# Designing a minibinder against an N-acetyltransferase domain-containing protein

The target was an N-acetyltransferase domain-containing protein from Nostocales.

Target sequence: MRIYRSQDRDSIIQMIDSIYKEYGDFIYLEGYDRDLLDIENNYFSNGNFWVETANNDDNKIIGSIAVKKELDYEDTALMKRFYLLPQYRGLGLAETLHDTVINWCKKNQISKLHLWSDTRFTRAHFFYQKNGYERGEMIDRNDGAMPYQEYYFMKLL

Starting binder sequence: RPPAFFDELSEEGQQRLIAFRARYEERFDEILADPSLSGEERGRAILEFLREDRRAFIELVAELRR

Predicted starting complex, target first:
């Protein structure tokens, strides 16, 4: 587990595209995924971006998580880019990634953490509910490669 | 909970998708490791590869859904 560095960008794109392919989907850098083309400018001024690496290769990205403060709500943060390759799931790594964001939130006086999660990511939904998130509204989105839907999740800290 | 697209495929379909992903990772890694490319050239090569891979993936998904 470490902070993102610029040389990780393409490996992160590779990982996320691979995960989307589990769902018959793919990365859409022209739209929803364009933040990945400039992670530093999208995350570091008001948040952070972390990666999980393989035990035997610090250059192999196996997971990610990010967070940034909401512009209009000083005590609210948006969690994003929470991914883990399927062969590394069920090993406690999702909890480690999530704890990193929770600790960041505490250090930054965040009282509300929320996110939007694709309705297809049912493993992630289980994780959020197990960790005290409340599920809210569903919305339709059309900025991906294909139309998709998201659930709102939020947690008071 | 609803299964992922992969989990709904036949055994043959799963093996085809696994093989596709293995070739995807190999080709992606080859571009990442190419010492003849500058960072900018590498970024452009990756975007071009992703467009080509996207076309192939769409075809594969269409076949698997038939």
């Amino acid at each position: 587990m470490r902070i993102y560095r610029s040389q990780d960008r393409d490996s992160i794109i590779q990982m996320i595209d691979s995960i989307y392919k589990e769902y018959g989907d793919f990365i859409y850098l022209e739209g929803y995924d364009r933040d990945l083309l400039d992670i530093e400018n999208n995350y570091f001024s008001n948040g952070n971006f972390w990666v999980e690496t393989a035990n035997n290769d610090d250059n192999k990205i196996i997971g990610s998580i990010a967070v940034k403060k909401e512009l209009d709500y000083e005590d609210t943060a948006l969690m994003k880019r929470f991914y883990l390759l399927p062969q590394y799931r069920g090993l406690g790594l999702a909890e480690t990634l999530h704890d990193t964001v929770i600790n960041w939130c505490k250090k930054n006086q965040i009282s509300k953490l929320h996110l939007w999660s694709d309705t297809r990511f049912t493993r992630a939904h289980f994780f959020y509910q197990k960790n005290g998130y409340e599920r809210g509204e569903m919305i339709d989105r059309n900025d991906g490669a294909m139309p998709y839907q998201e659930y709102y999740f939020m947690k008071l800290l | 909970r609803p299964p992922a697209f992969f989990d709904e495929l036949s055994e043959e379909g799963q093996q085809r998708l696994i093989a596709f992903r293995a070739r995807y990772e190999e080709r992606f890694d080859e571009i990442l490791a190419d010492p003849s490319l500058s960072g900018e050239e590498r970024g452009r090569a990756i975007l071009e590869f992703l467009r080509e891979d996207r076309r192939a993936f769409i075809e594969l998904v269409a076949e698997l859904r038939r």

All structures and binding outcomes below were predicted computationally, and none was measured in an assay.

## L47V and D53Q

With binder replacements L47V and D53Q, predicted binding was about unchanged from the starting sequence, which remained the baseline (the best design so far). In helix 3, L47 had grazed target L29, whereas V47 rested against target L37. Q53 gave up a salt bridge to target K21 but also removed a negative charge near target D17. These effects may have cancelled, although the binder also shifted position.

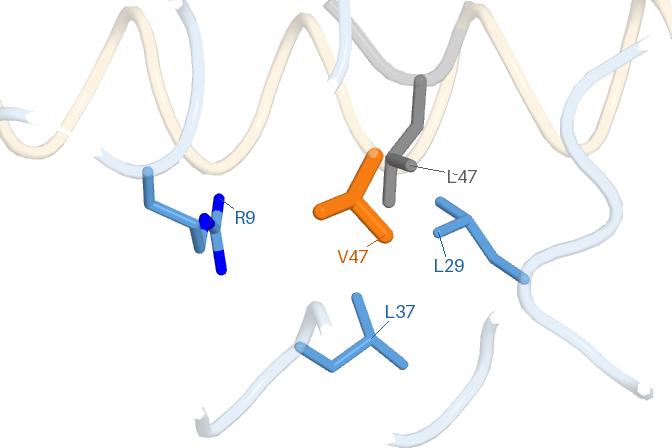
L47V near target R9, L29 and L37, with the old side chain gray, the new one orange and target residues blue. These views use one predicted model apiece and draw its polar contacts as dashes; the text goes by what most predictions agree on, which may be fewer bonds.

## F28Y and L32K

The F28Y and L32K replacements severely hurt predicted binding and were discarded. In helix 2, F28 had lain against target D10 and Q14, and L32 against D10. The design could not be placed confidently on the target, so its contacts were unknown. This patch may prefer nonpolar partners despite its polar residues.

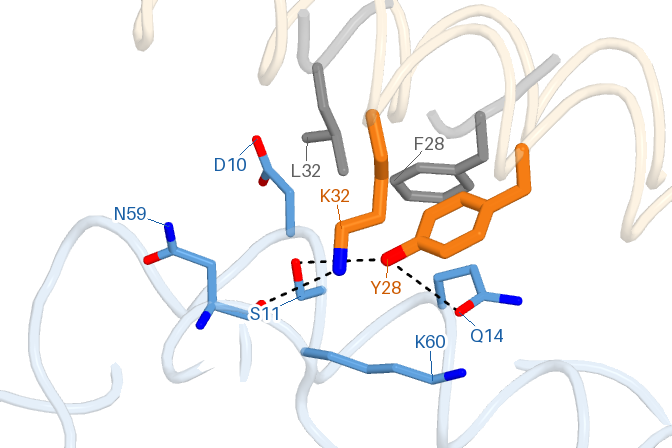
F28Y and L32K with target D10, S11 and Q14.

## R54W and R65H

The R54W and R65H design was expected to bind far less avidly than the baseline and was dropped. In helix 3, R54 had contacted target F26 and formed a salt bridge with target E30, while R65 only skimmed target Y23 and G24. No reliable complex emerged. Tryptophan cannot supply that salt bridge, a plausible but unisolated cause.

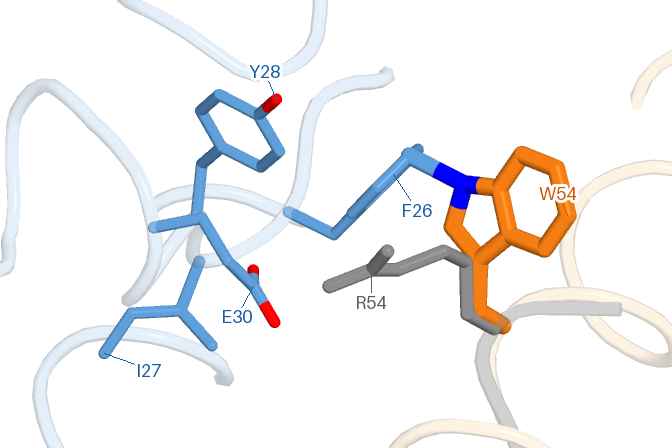
R54W with target F26, I27, Y28 and E30.

## F28N and R65M

In the model, F28N and R65M appeared to leave the binder much worse at binding, and neither was kept. Its placement was again uncertain. Asparagine lacks the broad ring that F28 had laid against target D10 and Q14, although losing the lightly engaged binder R65 could also have mattered.

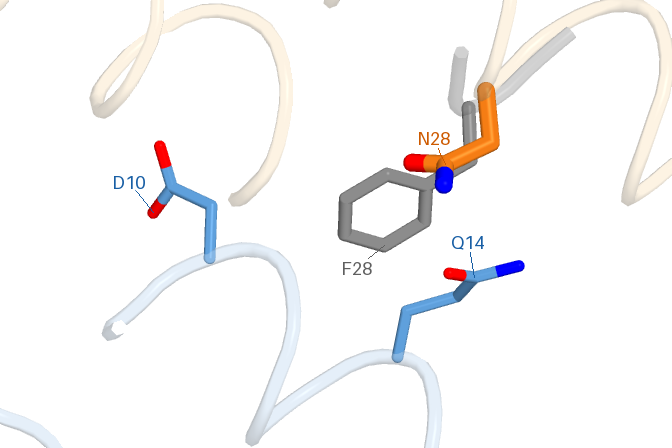
F28N with target D10 and Q14.

## P3G and F20Y

With P3G and F20Y, predicted binding improved greatly, and this design became the baseline. In the N-terminal loop, G3 brushed target E22 and Y23, where proline had made no lasting contact. In helix 2, Y20 settled against target K21, which phenylalanine had hardly reached. Binder R21 gained a salt bridge to target E22, and binder E25 a hydrogen bond to target S18. A more flexible loop, the added hydroxyl or both may have helped.

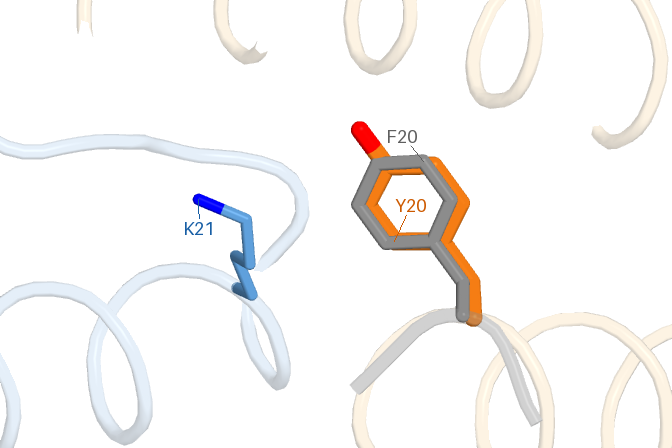
F20Y beside target K21.

## E25N and F57E

The E25N and F57E replacements sharply reduced predicted binding and were rejected. In helix 2, N25 lost the glutamate's hydrogen bonds to target Q14 and S18. In helix 3, F57 had covered target K21, G24 and D25, whereas E57 formed a salt bridge with K21 and contacted target F26. The new charge pair apparently could not make up for the lost ring and hydrogen bonds.

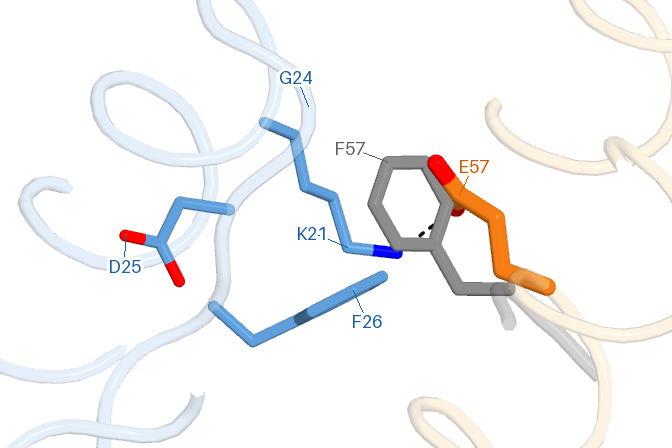
F57E with target K21, G24, D25 and F26.

## F5M and F6K

The F5M and F6K design was expected to bind less avidly than the baseline, which was retained. In helix 1, M5 preserved contact with target Y23 and G24 and added a backbone hydrogen bond to target E22. Position 6 only grazed E22 with either side chain. Binder Y20 and R21 lost their close fit against target K21, but the contacts did not clearly explain the decline.

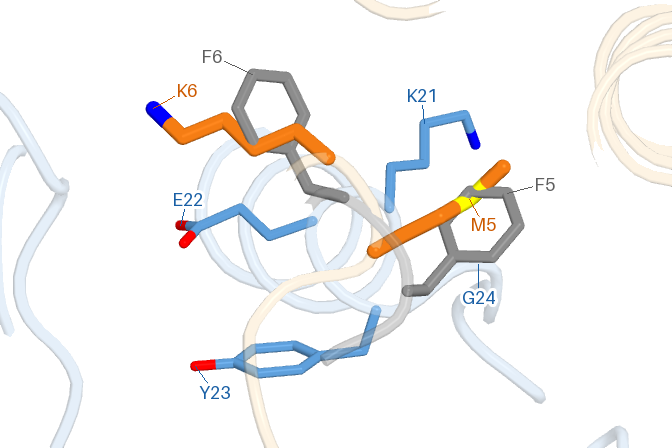
F5M and F6K with target K21, E22, Y23 and G24.

## R21G and E25S

In the model, R21G and E25S appeared to leave the binder no better or worse at binding, so the baseline stood. R21 had engaged target S18, K21 and E22, and E25 had hydrogen-bonded to target Q14 and S18. G21 made no persistent contact, and S25 scarcely reached Q14. These helix 2 interactions probably contributed little overall, perhaps because water competes well for exposed polar groups.

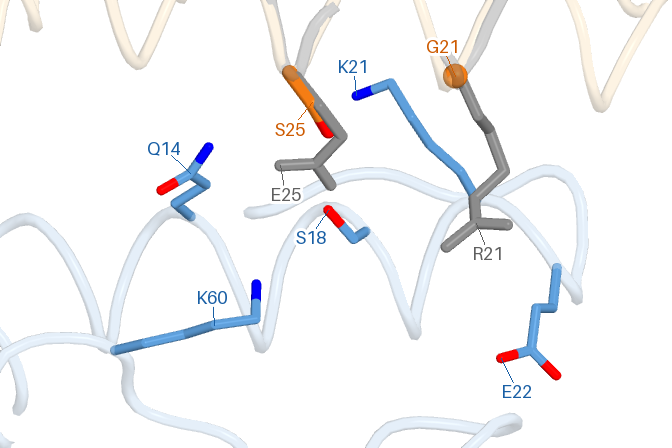
R21G and E25S with target Q14, S18, K21 and E22.

## I46Q and V61I

With I46Q and V61I, both in helix 3, predicted binding weakened greatly, and the pair was discarded. Q46 kept the isoleucine's contact with target D10 and added hydrogen bonds to target S11 and Q14. V61 had sat against target G24, which the larger I61 only skimmed. The binder shifted, and its F28 left target D10, suggesting that the new bonds did not offset a poorer fit.

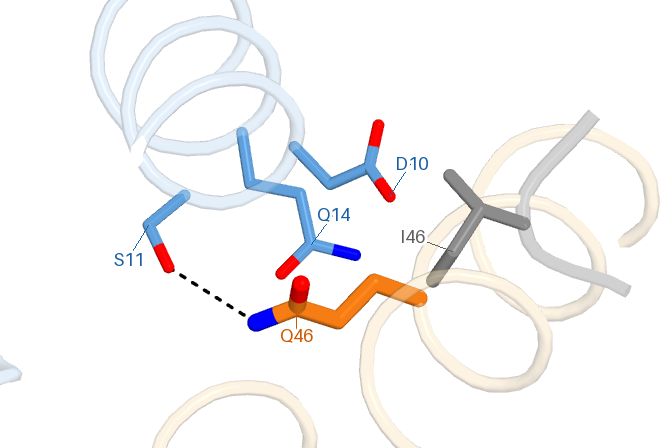
I46Q with target D10, S11 and Q14.

## G3A and Y20F

The G3A and Y20F replacements strongly hurt predicted binding and were not kept. A3 lost the glycine's light contact with target E22 and Y23, and F20 withdrew to the edge of target K21. This supported the value of binder G3 and Y20 as a pair, without separating their contributions.

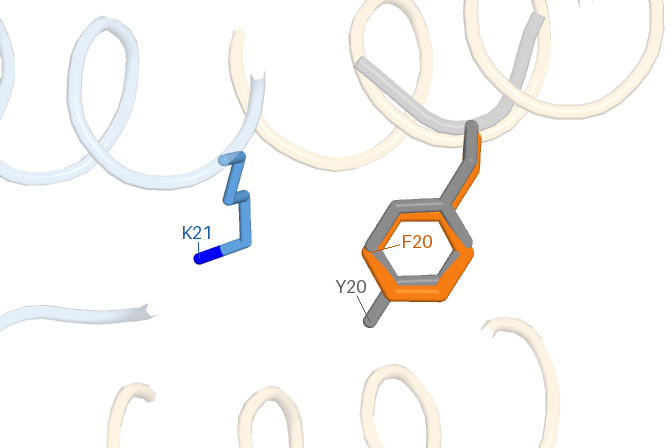
Y20F beside target K21.

## R1S and F5L

The R1S and F5L design was expected to bind more avidly and became the baseline. At the N-terminus, S1 exchanged a glancing contact with target R89 for one with target R123. L5 lay against target Y23 and G24, as phenylalanine had, and both it and binder A4 gained backbone hydrogen bonds to target E22. The smaller leucine may have let the backbones approach, but M5 had made the same bond in a poorer design, so that bond alone was an insufficient explanation.

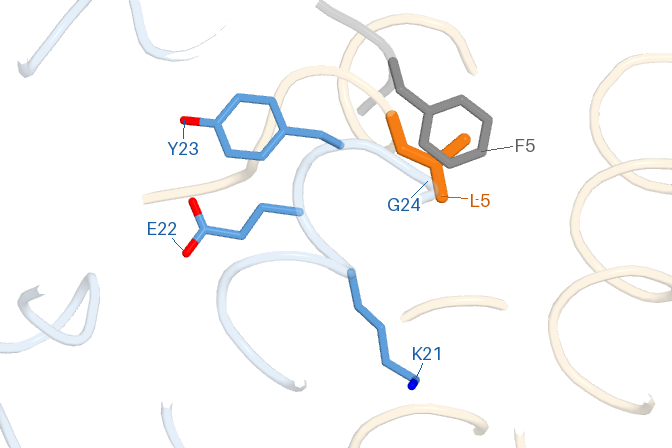
F5L with target K21, E22, Y23 and G24.

## A4P and I46V

In the model, A4P and I46V appeared to leave the binder better at binding, and both entered the baseline. P4 rested against target E22 and Y23 but lost the alanine's backbone hydrogen bond to E22. V46 retained contact with target D10. Binder Y20 gained a hydrogen bond to target K21, and binder F57 reached target F26. Proline may have stiffened the start of helix 1, though its effect was not isolated.

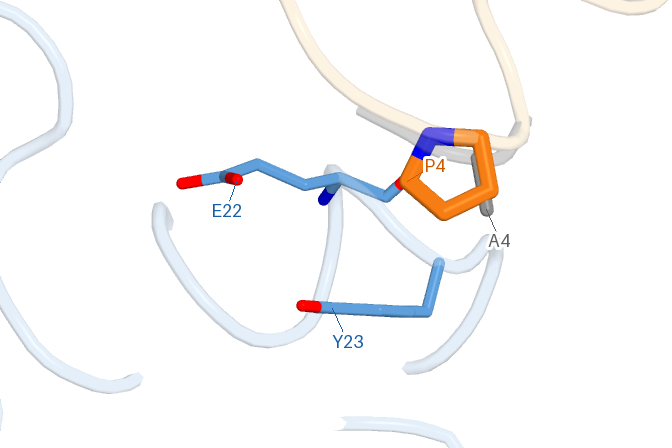
A4P with target E22 and Y23.

## G3V and L47F

The G3V and L47F replacements hurt predicted binding and were dropped. V3 lost the glycine's faint contact with target E22. F47 pressed against target L29 and E30, where leucine had only brushed L29. A branched residue may have restricted the binder's loop, or the larger ring may have fitted poorly despite its added contact.

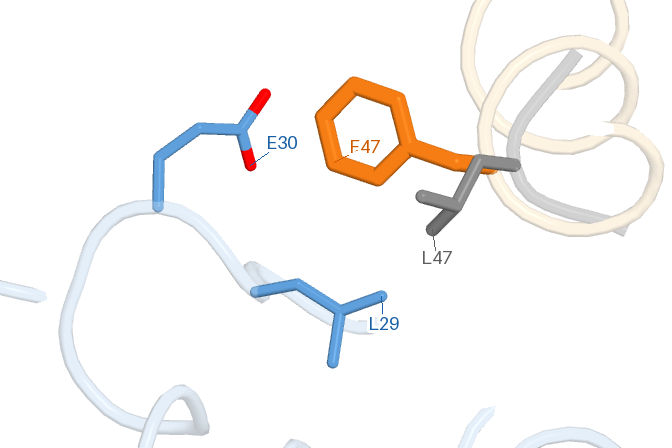
L47F with target L29 and E30.

## E25F and E59A

The E25F and E59A design was expected to bind about as well as the baseline, which stayed in place. E25 had by then only skimmed target Q14 and K60, whereas F25 lay across target Q14 and S18. Position 59, in helix 3, made no lasting contact in either form. The result again suggested that binder position 25 mattered little.

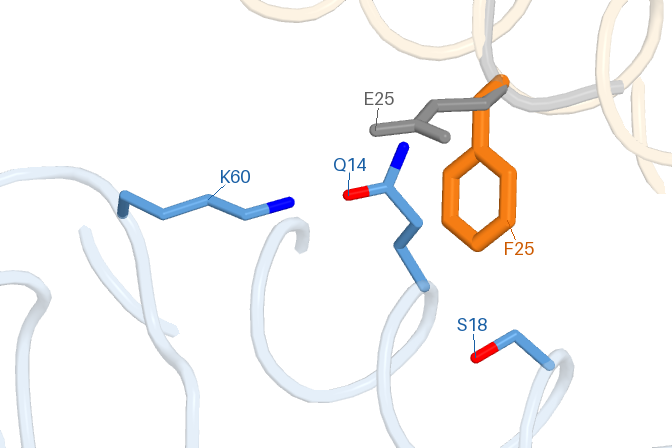
E25F with target Q14, S18 and K60.

## P4F and F57K

In the model, P4F and F57K appeared to leave the binder far worse at binding, and both were rejected. P4 had contacted target E22 and Y23, and F57 had covered target K21, G24 and F26. The new design had no dependable placement. Lysine removed the ring and may have been repelled by target K21, while the bulky F4 could also have interfered.

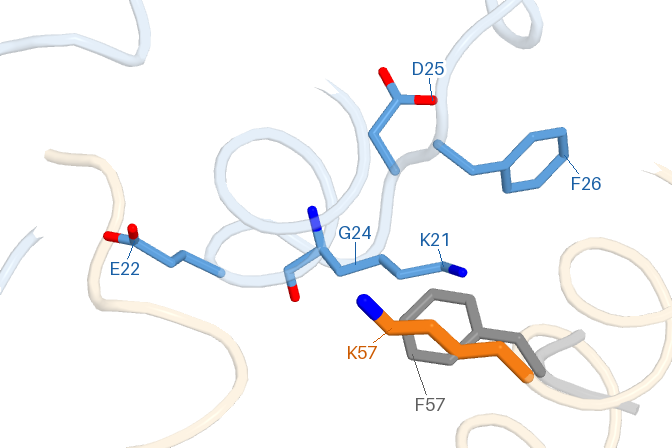
F57K laid onto the baseline's pose, with target K21, G24, D25 and F26.

## L5F and V46P

With L5F and V46P, predicted binding weakened, and the baseline was retained. F5 contacted target Y23 as well as G24 but lacked the leucine's backbone hydrogen bond to target E22. P46 still met target D10, while binder L50 lost contact with target I27, and binder F57 with target F26. Proline may have distorted helix 3, although the return to F5 could also have contributed.

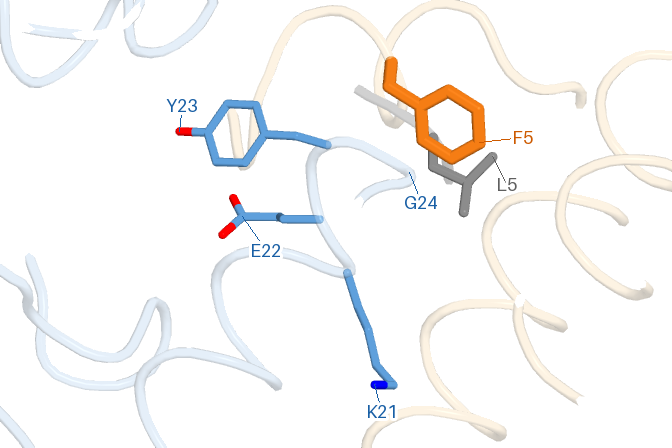
L5F with target K21, E22, Y23 and G24.

## G43P and F57V

The G43P and F57V replacements greatly hurt predicted binding and were discarded. Position 43 grazed target R9 and D10 before and after. V57 still touched target F26 but no longer reached target K21 or G24. Valine was probably too small to span this patch, though proline may also have strained helix 3.

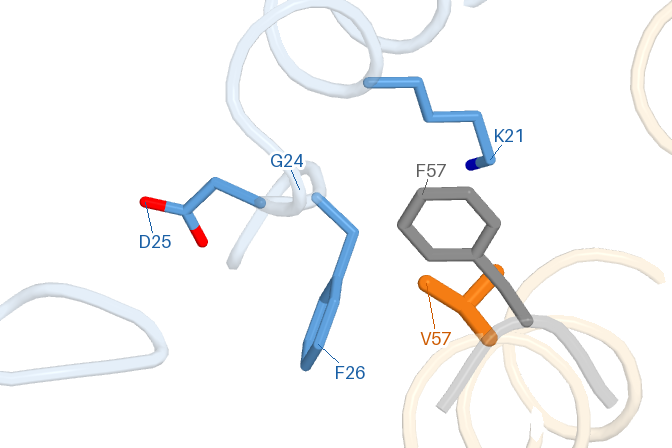
F57V with target K21, G24, D25 and F26.

## The final design

The best design was the one produced by A4P and I46V. It carried R1S, P3G, A4P, F5L, F20Y and I46V, had a confidently modelled interface, and was predicted to bind far better than the starting binder.

Final sequence: SPGPLFDELSEEGQQRLIAYRARYEERFDEILADPSLSGEERGRAVLEFLREDRRAFIELVAELRR

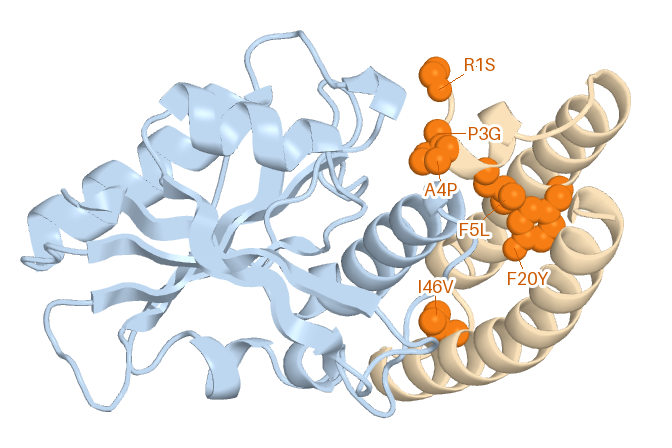
The final complex, with the target pale blue, the binder pale orange and side chains that differ from the start as orange spheres.

## What the predictions favored

Because replacements came in pairs, preferences at single positions remained inferences. In helix 3, the predictions favored phenylalanine at binder position 57, spanning target K21, G24 and F26. They also favored keeping binder R54, which contacted target F26, hydrogen-bonded to the backbone of target I27 and paired with target E30. Binder L50 and I58 added nonpolar contacts with target I27 and F26, respectively, but were never varied.

Along the target's helix, the favored binder residues were phenylalanine at 28 against Q14, and leucine at 32 and a compact nonpolar residue such as valine at 46 against D10. Tyrosine at 20, hydrogen-bonded to target K21, was favored together with glycine at 3. Binder Y24 and D29, also unvaried, hydrogen-bonded to target D17 and Q14, respectively. Against target E22 to G24, the best design placed proline at 4 and leucine at 5.

The predictions argued against charged or small residues at binder position 57, added polarity at 28, 32 or 46, larger residues in place of G3, and proline within helix 3. Binder positions 21 and 25 appeared tolerant, and extra hydrogen bonds or salt bridges did not rescue designs that disturbed the main nonpolar contacts.